Designing a nanobody against human RPUSD3

How does one binder satisfy a surface that mixes positive and negative charges, hydrophobic side chains and exposed backbone? This site on the human mitochondrial mRNA pseudouridine synthase RPUSD3 spreads all of these across helices, strands and loops, and any polar group buried there needs a partner to replace the water it loses.

Target sequence: LGVRPVPEDAGFGTEARHQRQPRGSCQRSGPLGDQPFAGLLPKNLSREELVDALRAAVVDRKGPLVTLNKPQGLPVTGKPGELTLFSVLPELSQSLGLREQELQVVRASGKESSGLVLLSSCPQTASRLQKYFTHARRAQRPTATYCAVTDGIPAASEGKIQAALKLEHIDGVNLTVPVKAPSRKDILEGVKKTLSHFRVVATGSGCALVQLQPLTVFSSQLQVHMVLQLCPVLGDHMYSARVGTVLGQRFLLPAENNKPQRQVLDEALLRRLHLTPSQAAQLPLHLHLHRLLLPGTRARDTPVELLAPLPPYFSRTLQCLGLRLQ

Starting nanobody: EVQLVESGGGLVKPGGSLRLSCAASGFTFSYHAAAWFRQAPGKEREFVSAISITGDTYYARSVKGRFTISRDNAKNSLYLQMNSLRAEDTAVYYCAAEKNLDNFYDAWEYDYWGQGTLVTVSS

A model of the two together, with the target as the first chain:
């Protein structure tokens, strides 16, 4: 398991080359004052409220394409009967003035992350984009760039993270678990080799703003990849407990013995974020699908870039830590 | 060698039924999500139905209530029971599988695909 340099054409974009660390300050949130996690989806959201939130989350409409900035914690597929993005697509389509054309999910982040979701009302466009994404993945060309805030600074400023991962059911919870030196039998029994590229954009206050580009598909792979770098994503209440600290040195704990726990942040970091330990236990995951490359109109045209703004809680964290994306 | 082989396609009249099968080999099927996609003549491939590793099922709106996806892990097989068939169901039906994924509806997330079986619904 190691970190490898990112290929020169990995497509991290121009923001990744400007690592500037301004002096940090936290802005208090708007008229309600002490709301450090603004922009989160309410619990117990009604179906109608979800449709309204998604309509407000549209960041671009171009031809048949509808681009959303998905709120953190909303499942795309979810379980049957669950209130999910997929479950409300008909109401969303109607709310956007589309006829009987069914919106299809073309690309999406997972439940725990926020950010870009690409929908299409046109099957031909959806198919073309799905072929493009399949080809890019098989060619190990990244098309998606996530932004993350990590507790800890990766040792390398950029690289690759390779890990063999499997899904384990432990005490009623499905968890992604790394597997060292997987055998051929392990691969046949559901272990998948995963790969992501990363680049540290900025550092401050013992934290990093990191760009992550997955090249494989596996649930929670980016969270676990960052745990393997001893730099858990801020707000990772599923996997962060796998990083232990003794005498200031971080190390990996066995995944089997470190079930999901609310993330614990050191006292200095809590002060910089203006959070109590109780508030930090409610910290949203700071993993956001920020950028998606699409093919140009013609095959040889420059890829088109879609962007999703950082959520308010994410921007607040960056300000508190003195980190800047641009 | 990973293979997915579809069968059970054929000609059927509107309102009729067919059952498609997909036989998986070269891997342990029970550790994979599986799906059916279809491509009608002159049209693009579209999602039909998926079944998760844990047995949760998902359907495109156009087929919900008429099609039933199922799996038999002991036989390494995926099935699609298609009832109340309509002319617009005419398509080549593809079986797909992938170990663990976030979004069952997206064809780009599946690495393993069969060659397809043709279903024709006509009078």
């Amino acid at each position: 398991l190691g970190v490898r340099p990112v290929p020169e054409d990995a497509g991290f974009g121009t923001e990744a080359r400007h690592q500037r660390q301004p002096r940090g300050s936290c802005q208090r949130s708007g008229p309600l004052g002490d709301q450090p996690f603004a922009g989160l989806l309410p619990k117990n959201l009604s179906r109608e409220e979800l449709v309204d939130a998604l309509r407000a989350a549209v960041v671009d409409r171009k031809g048949p394409l509808v681009t959303l900035n998905k709120p953190q914690g909303l499942p795309v597929t979810g379980k049957p009967g669950e209130l999910t993005l997929f479950s409300v697509l008909p109401e969303l389509s109607q709310s956007l003035g589309l006829r009987e054309q069914e919106l299809q999910v073309v690309r999406a982040s997972g439940k725990e992350s926020s950010g870009l979701v690409l929908l299409s009302s046109c099957p031909q466009t959806a198919s073309r984009l799905q072929k493009y994404f399949t080809h890019a993945r098989r060619a190990q060309r990244p098309t998606a760039t996530y932004c993350a805030v990590t507790d800890g600074i990766p040792a390398a400023s950029e690289g690759k993270i390779q890990a063999a991962l499997k899904l384990e059911h432990i005490d009623g919870v499905n968890l992604t678990v790394p597997v060292k030196a997987p055998s051929r039998k392990d691969i046949l029994e559901g272990v998948k080799k995963t790969l992501s590229h990363f680049r540290v954009v900025a550092t401050g206050s013992g934290c990093a703003l990191v760009q992550l580009q997955p090249l494989t598909v596996f649930s929670s792979q980016l969270q676990v990849h960052m745990v393997l770098q001893l730099c858990p994503v801020l707000g990772d209440h599923m996997y962060s407990a796998r990083v232990g600290t003794v005498l200031g040195q971080r190390f990996l704990l066995p995944a089997e013995n470190n079930k999901p726990q609310r993330q614990v942040l050191d006292e200095a970091l809590l002060r910089r974020l203006h959070l109590t330990p109780s508030q930090a236990a409610q910290l949203p995951l700071h993993l956001h699908l920020h950028r998606l490359l699409l093919p140009g109109t013609r095959a040889r045209d420059t890829p088109v870039e879609l962007l999703a703004p950082l959520p308010p809680y994410f921007s607040r964290t960056l300000q508190c830590l003195g980190l800047r994306l641009q | 060698e990973v293979q997915l082989v579809e069968s059970g396609g054929g000609l059927v009249k509107p309102g009729g039924s067919l059952r498609l099968s997909c036989a998986a080999s070269g891997f342990t099927f029970s550790y994979h999500a599986a799906a059916w996609f279809r491509q009608a003549p002159g049209k693009e491939r579209e999602f039909v139905s998926a079944i998760s590793i844990t047995g949760d099922t998902y359907y495109a709106r156009s087929v919900k209530g008429r099609f039933t996806i199922s799996r038999d892990n002991a036989k390494n097989s995926l099935y699609l029971q298609m009832n109340s068939l309509r002319a617009e169901d005419t398509a080549v039906y593809y079986c797909a599988a992938e170990k663990n994924l976030d979004n069952f509806y997206d064809a780009w997330e599946y690495d393993y695909w069969g060659q397809g079986t043709l279903v024709t619904v006509s009078s």

All structures and binding outcomes here are predictions, with no affinity measurements behind them. Numbering runs sequentially along each chain and follows no antibody scheme. Each trial mutates the running best nanobody, initially the starting design.

Problem: In the binder's CDR3, D102 hydrogen-bonds to target S219. What does D102N do?

Solution: Predicted binding is much weaker, and the mutation is dropped. The variant cannot be placed reliably on the target, so its contacts are unknown. Since the two side chains are similar in size, the carboxylate itself probably matters.

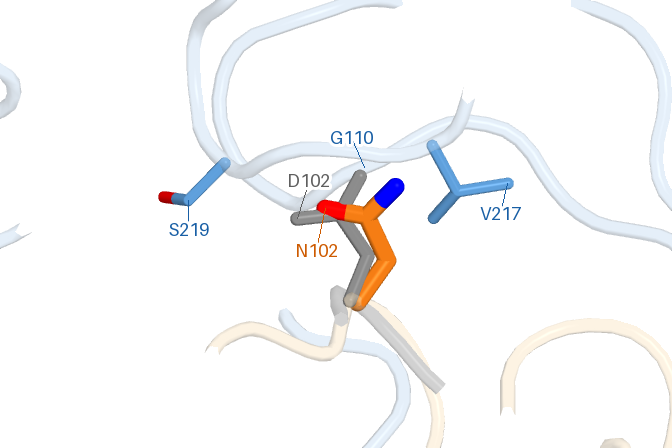
D102N near target V217 and S219, with the old side chain gray, the new one orange and target residues blue. Throughout, dashed lines are the polar contacts of just the one model drawn; a bond that most other predictions lack is treated as absent in the text.

Problem: Binder N100 lies against target L167 and F218 and, like D102, hydrogen-bonds to target S219. How do N100S and D102H fare together?

Solution: The pair underperforms in silico and is set aside. S100 touches target F218 and bonds to the S219 backbone, while H102 meets target V217. The binder shifts, and its T28 loses hydrogen bonds to target L188. Removing the carboxylate may again contribute, though the two effects cannot be separated.

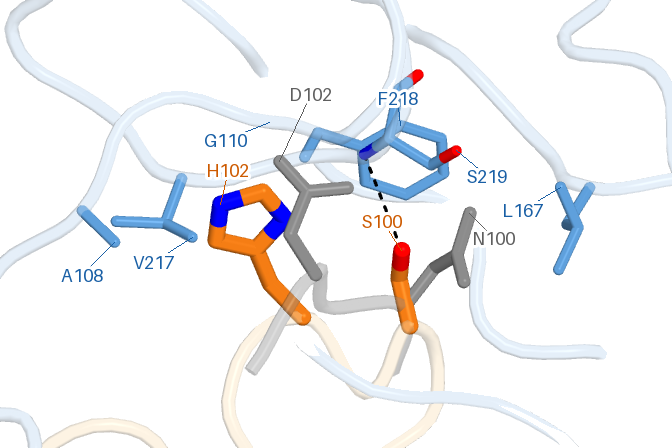
N100S and D102H with target L167, V217, F218 and S219.

Problem: H32, in CDR1, has no lasting contact with the target. Does H32Q matter?

Solution: The modelled interaction gets much weaker, so H32 stays. No dependable binding geometry emerges, and contacts do not explain the loss. The histidine may help shape the binder's loops.

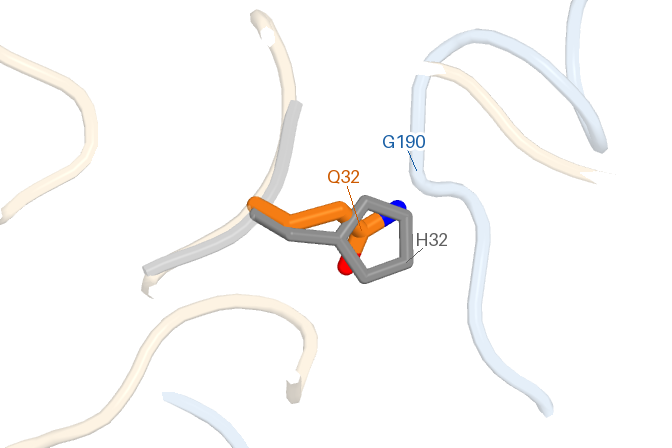
H32Q beside target G190.

Problem: Y31, in CDR1, rests on target E189 and G190, while binder N100 meets target L167, F218 and S219. What follows from Y31R with N100G?

Solution: Predicted binding is much stronger, and this becomes the running best. R31 keeps the tyrosine's contacts and hydrogen-bonds to the target L167 backbone. G100 bonds backbone to backbone with target S219, and binder D111 gains a salt bridge to target R138. Arginine's reach and glycine's flexibility may both help, but neither is tested alone.

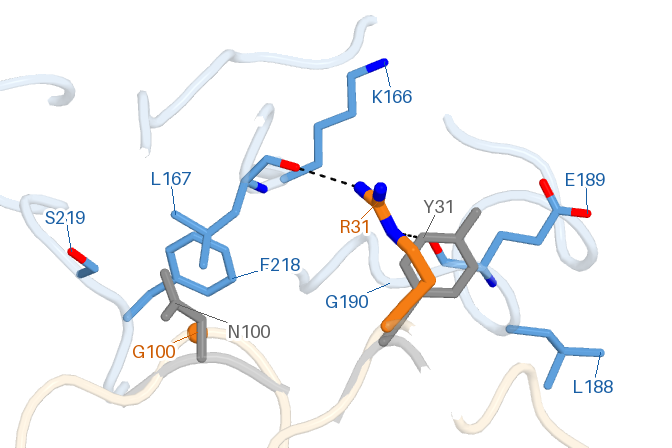
Y31R and N100G among target L167, E189, G190, F218 and S219.

Problem: I53, in CDR2, touches target L167. W108, in CDR3, lies against target R107, Q130, F133, R137 and V217, and its backbone bonds to R137. What do I53Y and W108V do?

Solution: They are predicted to weaken binding and are not kept. Y53 adds contacts with target H169 and N174. V108 retains the backbone bond but rests only against target F133 and T134. The short, branched valine may fit poorly, although the tyrosine could share responsibility.

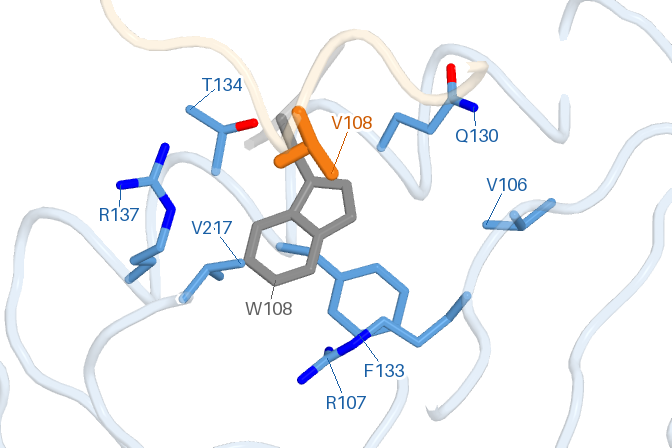
W108V with target R107, Q130, F133, T134 and R137.

Problem: D56, in CDR2, forms a salt bridge with target K79 and touches target P80. How does D56Y compare?

Solution: It underperforms in silico, so D56 remains. Y56 lies against both target residues but cannot form the salt bridge, which suggests that the ring does not repay the lost charge pairing.

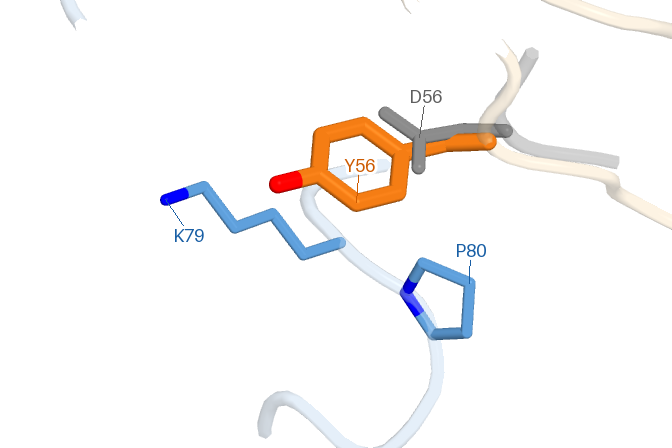
D56Y beside target K79 and P80.

Problem: Binder I53 still touches target L167, and binder W108 still covers the target patch around F133 and R137. What about I53M with W108Q?

Solution: The pair is predicted to be neutral, and the running best is unchanged. M53 keeps the contact with target L167, while Q108 settles against target Q130 and K131. An aromatic ring at 108 may be dispensable, unless the methionine masks a loss.

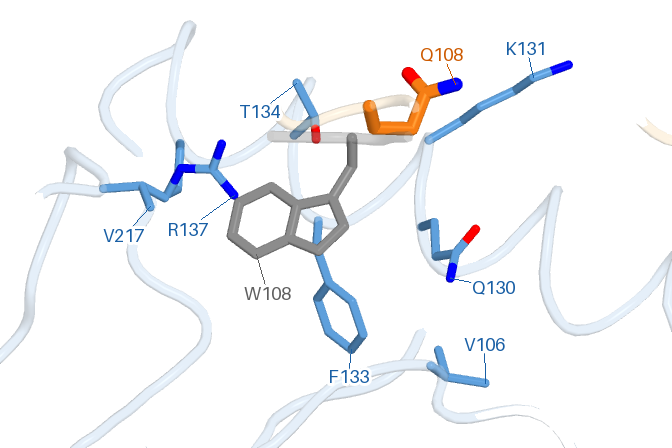
W108Q with target Q130, K131, F133 and R137.

Problem: K99, in CDR3, runs along target G190, V191 and K192 and hydrogen-bonds to the target backbone at I187 and V191. What happens when K99P accompanies I53W, at the position touching target L167?

Solution: The modelled interaction gets stronger, and both mutations join the running best. W53 spreads over target L167, E168, H169 and N174, and binder R31 gains a salt bridge to target E168. P99 touches only target G190. The broad indole may outweigh the lost hydrogen bonds, or proline may steady the loop.

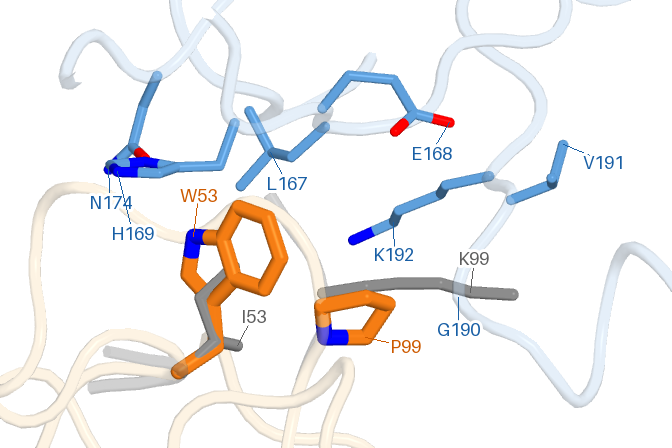
I53W and K99P with target L167, E168, H169, N174 and G190.

Problem: In this running best, N103 of CDR3 has no stable target partner. What does N103L change?

Solution: Predicted binding is about the same, and leucine is not adopted. L103 reaches target V76, while binder Y105 loses contact with target T77. A hydrophobic contact here seems to bring little net gain.

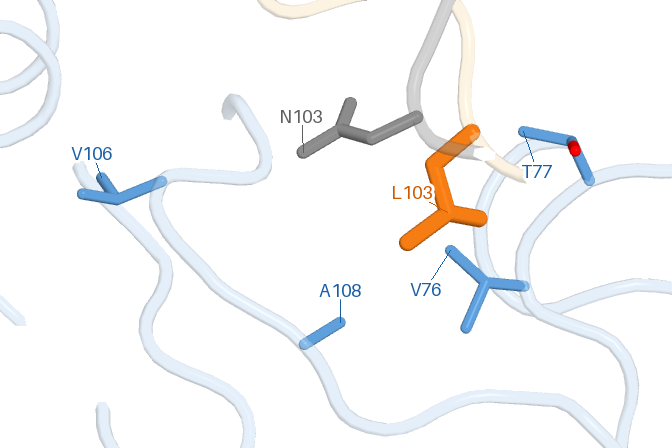
N103L near target V76 and T77.

Problem: T28, in CDR1, touches target E189 and bonds backbone to backbone with target L188. How does T28L fare?

Solution: The mutation is predicted to be neutral, so T28 stays. L28 preserves both interactions, plausibly because a main-chain hydrogen bond depends little on the side chain.

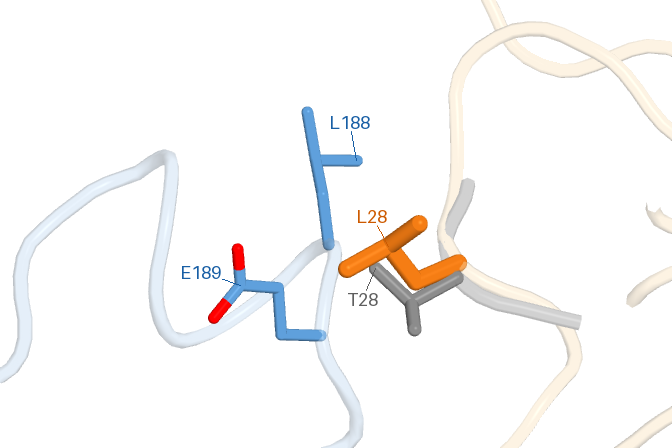
T28L beside target L188 and E189.

Problem: Binder N103 still lacks a persistent target contact. What is the effect of N103D?

Solution: It outperforms the running best in silico and is carried forward. D103 sits against target V76 and T77, hydrogen-bonding to both the backbone and the side chain of T77. A carboxylate probably accepts these bonds better than asparagine's amide does, while leucine's side chain cannot accept them at all.

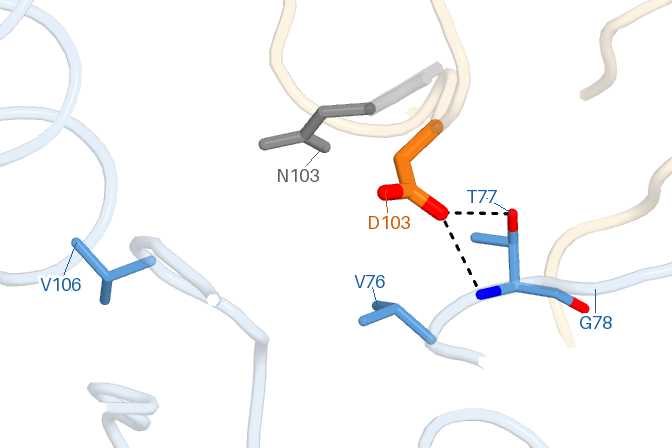
N103D with target V76, T77 and G78.

Problem: Binder H32 only grazes target L188, E189 and G190, whereas binder D103 bonds to target T77. What do H32Y and D103N do together?

Solution: Predicted binding is weaker, and neither is kept. Y32 bonds to the target I187 backbone and touches target G190. N103 contacts target V76 but loses the bonds to T77. Undoing the previous mutation could explain the decline, leaving the tyrosine's own effect uncertain.

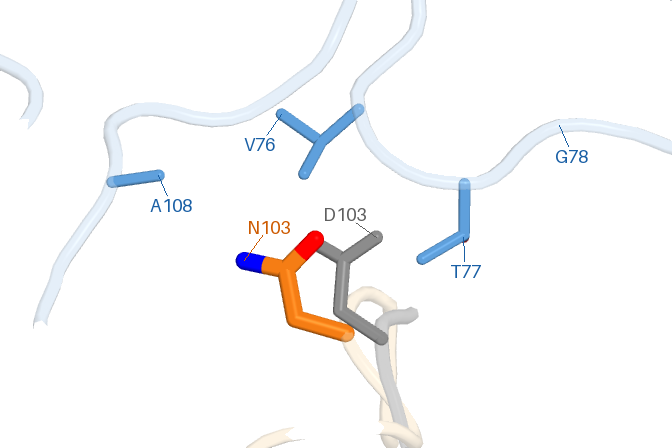
D103N with target V76, T77 and G78.

Problem: Binder D56 now makes only glancing contact with target K79 and P80, and Y105, in CDR3, rests on target T77 and V105. How do D56E and Y105W compare?

Solution: The pair is predicted to be deleterious and is dropped. E56 touches target K79, and W105 adds target V76 and a bond to the target V105 backbone. However, binder D103 loses its contact with target V76 and its bond to the T77 backbone. The larger ring may disturb D103, though neither mutation is isolated.

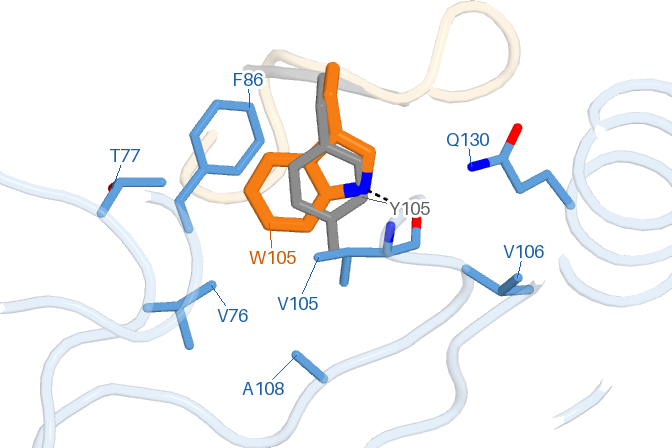
Y105W among target V76, T77, F86 and V105.

Problem: Binder P99 touches target G190. What does P99H do?

Solution: The modelled interaction holds about steady, and P99 stays. H99 adds contacts with target K166, L167 and F218 and hydrogen bonds to target L167, E189 and K192. Elsewhere, binder W108 loses its backbone bond to target T134, and binder R31 approaches the like-charged target K166. These costs, or a looser loop, may cancel the gains.

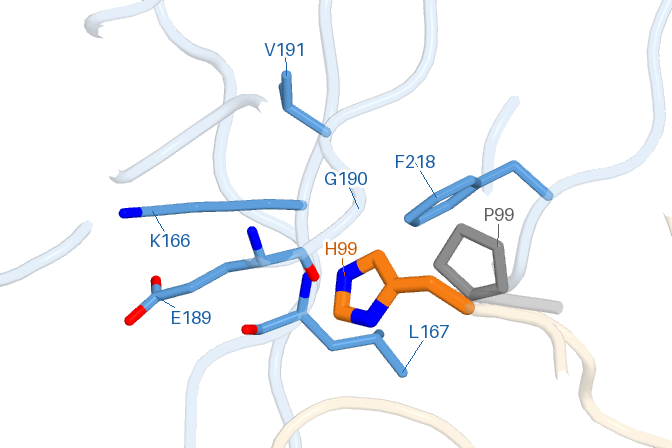
P99H with target K166, L167, E189, G190 and F218.

The overall best design carries Y31R, I53W, K99P, N100G and N103D. Its interface is modelled with confidence, and its predicted binding is much stronger than that of the start.

Final sequence: EVQLVESGGGLVKPGGSLRLSCAASGFTFSRHAAAWFRQAPGKEREFVSAISWTGDTYYARSVKGRFTISRDNAKNSLYLQMNSLRAEDTAVYYCAAEPGLDDFYDAWEYDYWGQGTLVTVSS

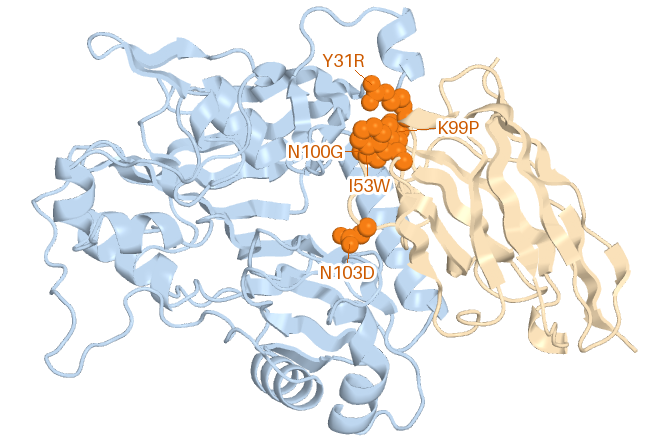
The final complex, with the target pale blue, the binder pale orange and side chains that differ from the start as orange spheres.

Against this target, the predictions favor a CDR3 that meets polar loops with compact residues: aspartate at binder 102 for target S219, aspartate at 103 for target T77, and glycine at 100 beside the S219 backbone. Around target L167 to H169, they favor a long, positive side chain at binder 31 and a broad aromatic at 53. The evidence for R31 is shared with G100, and that for W53 with P99.

Binder Y58 and Y105 supply further aromatic packing around target T77, while binder E98 and D111 pair with target K192 and R138. Binder positions 28 and 99 tolerate some change, and 108 may too. The predictions argue against removing the charge at 102 or 103, glutamine at 32, tyrosine at 56, and the pairs I53Y with W108V and D56E with Y105W. Extra contacts alone do not reliably strengthen predicted binding, so each gain should be weighed against what it displaces.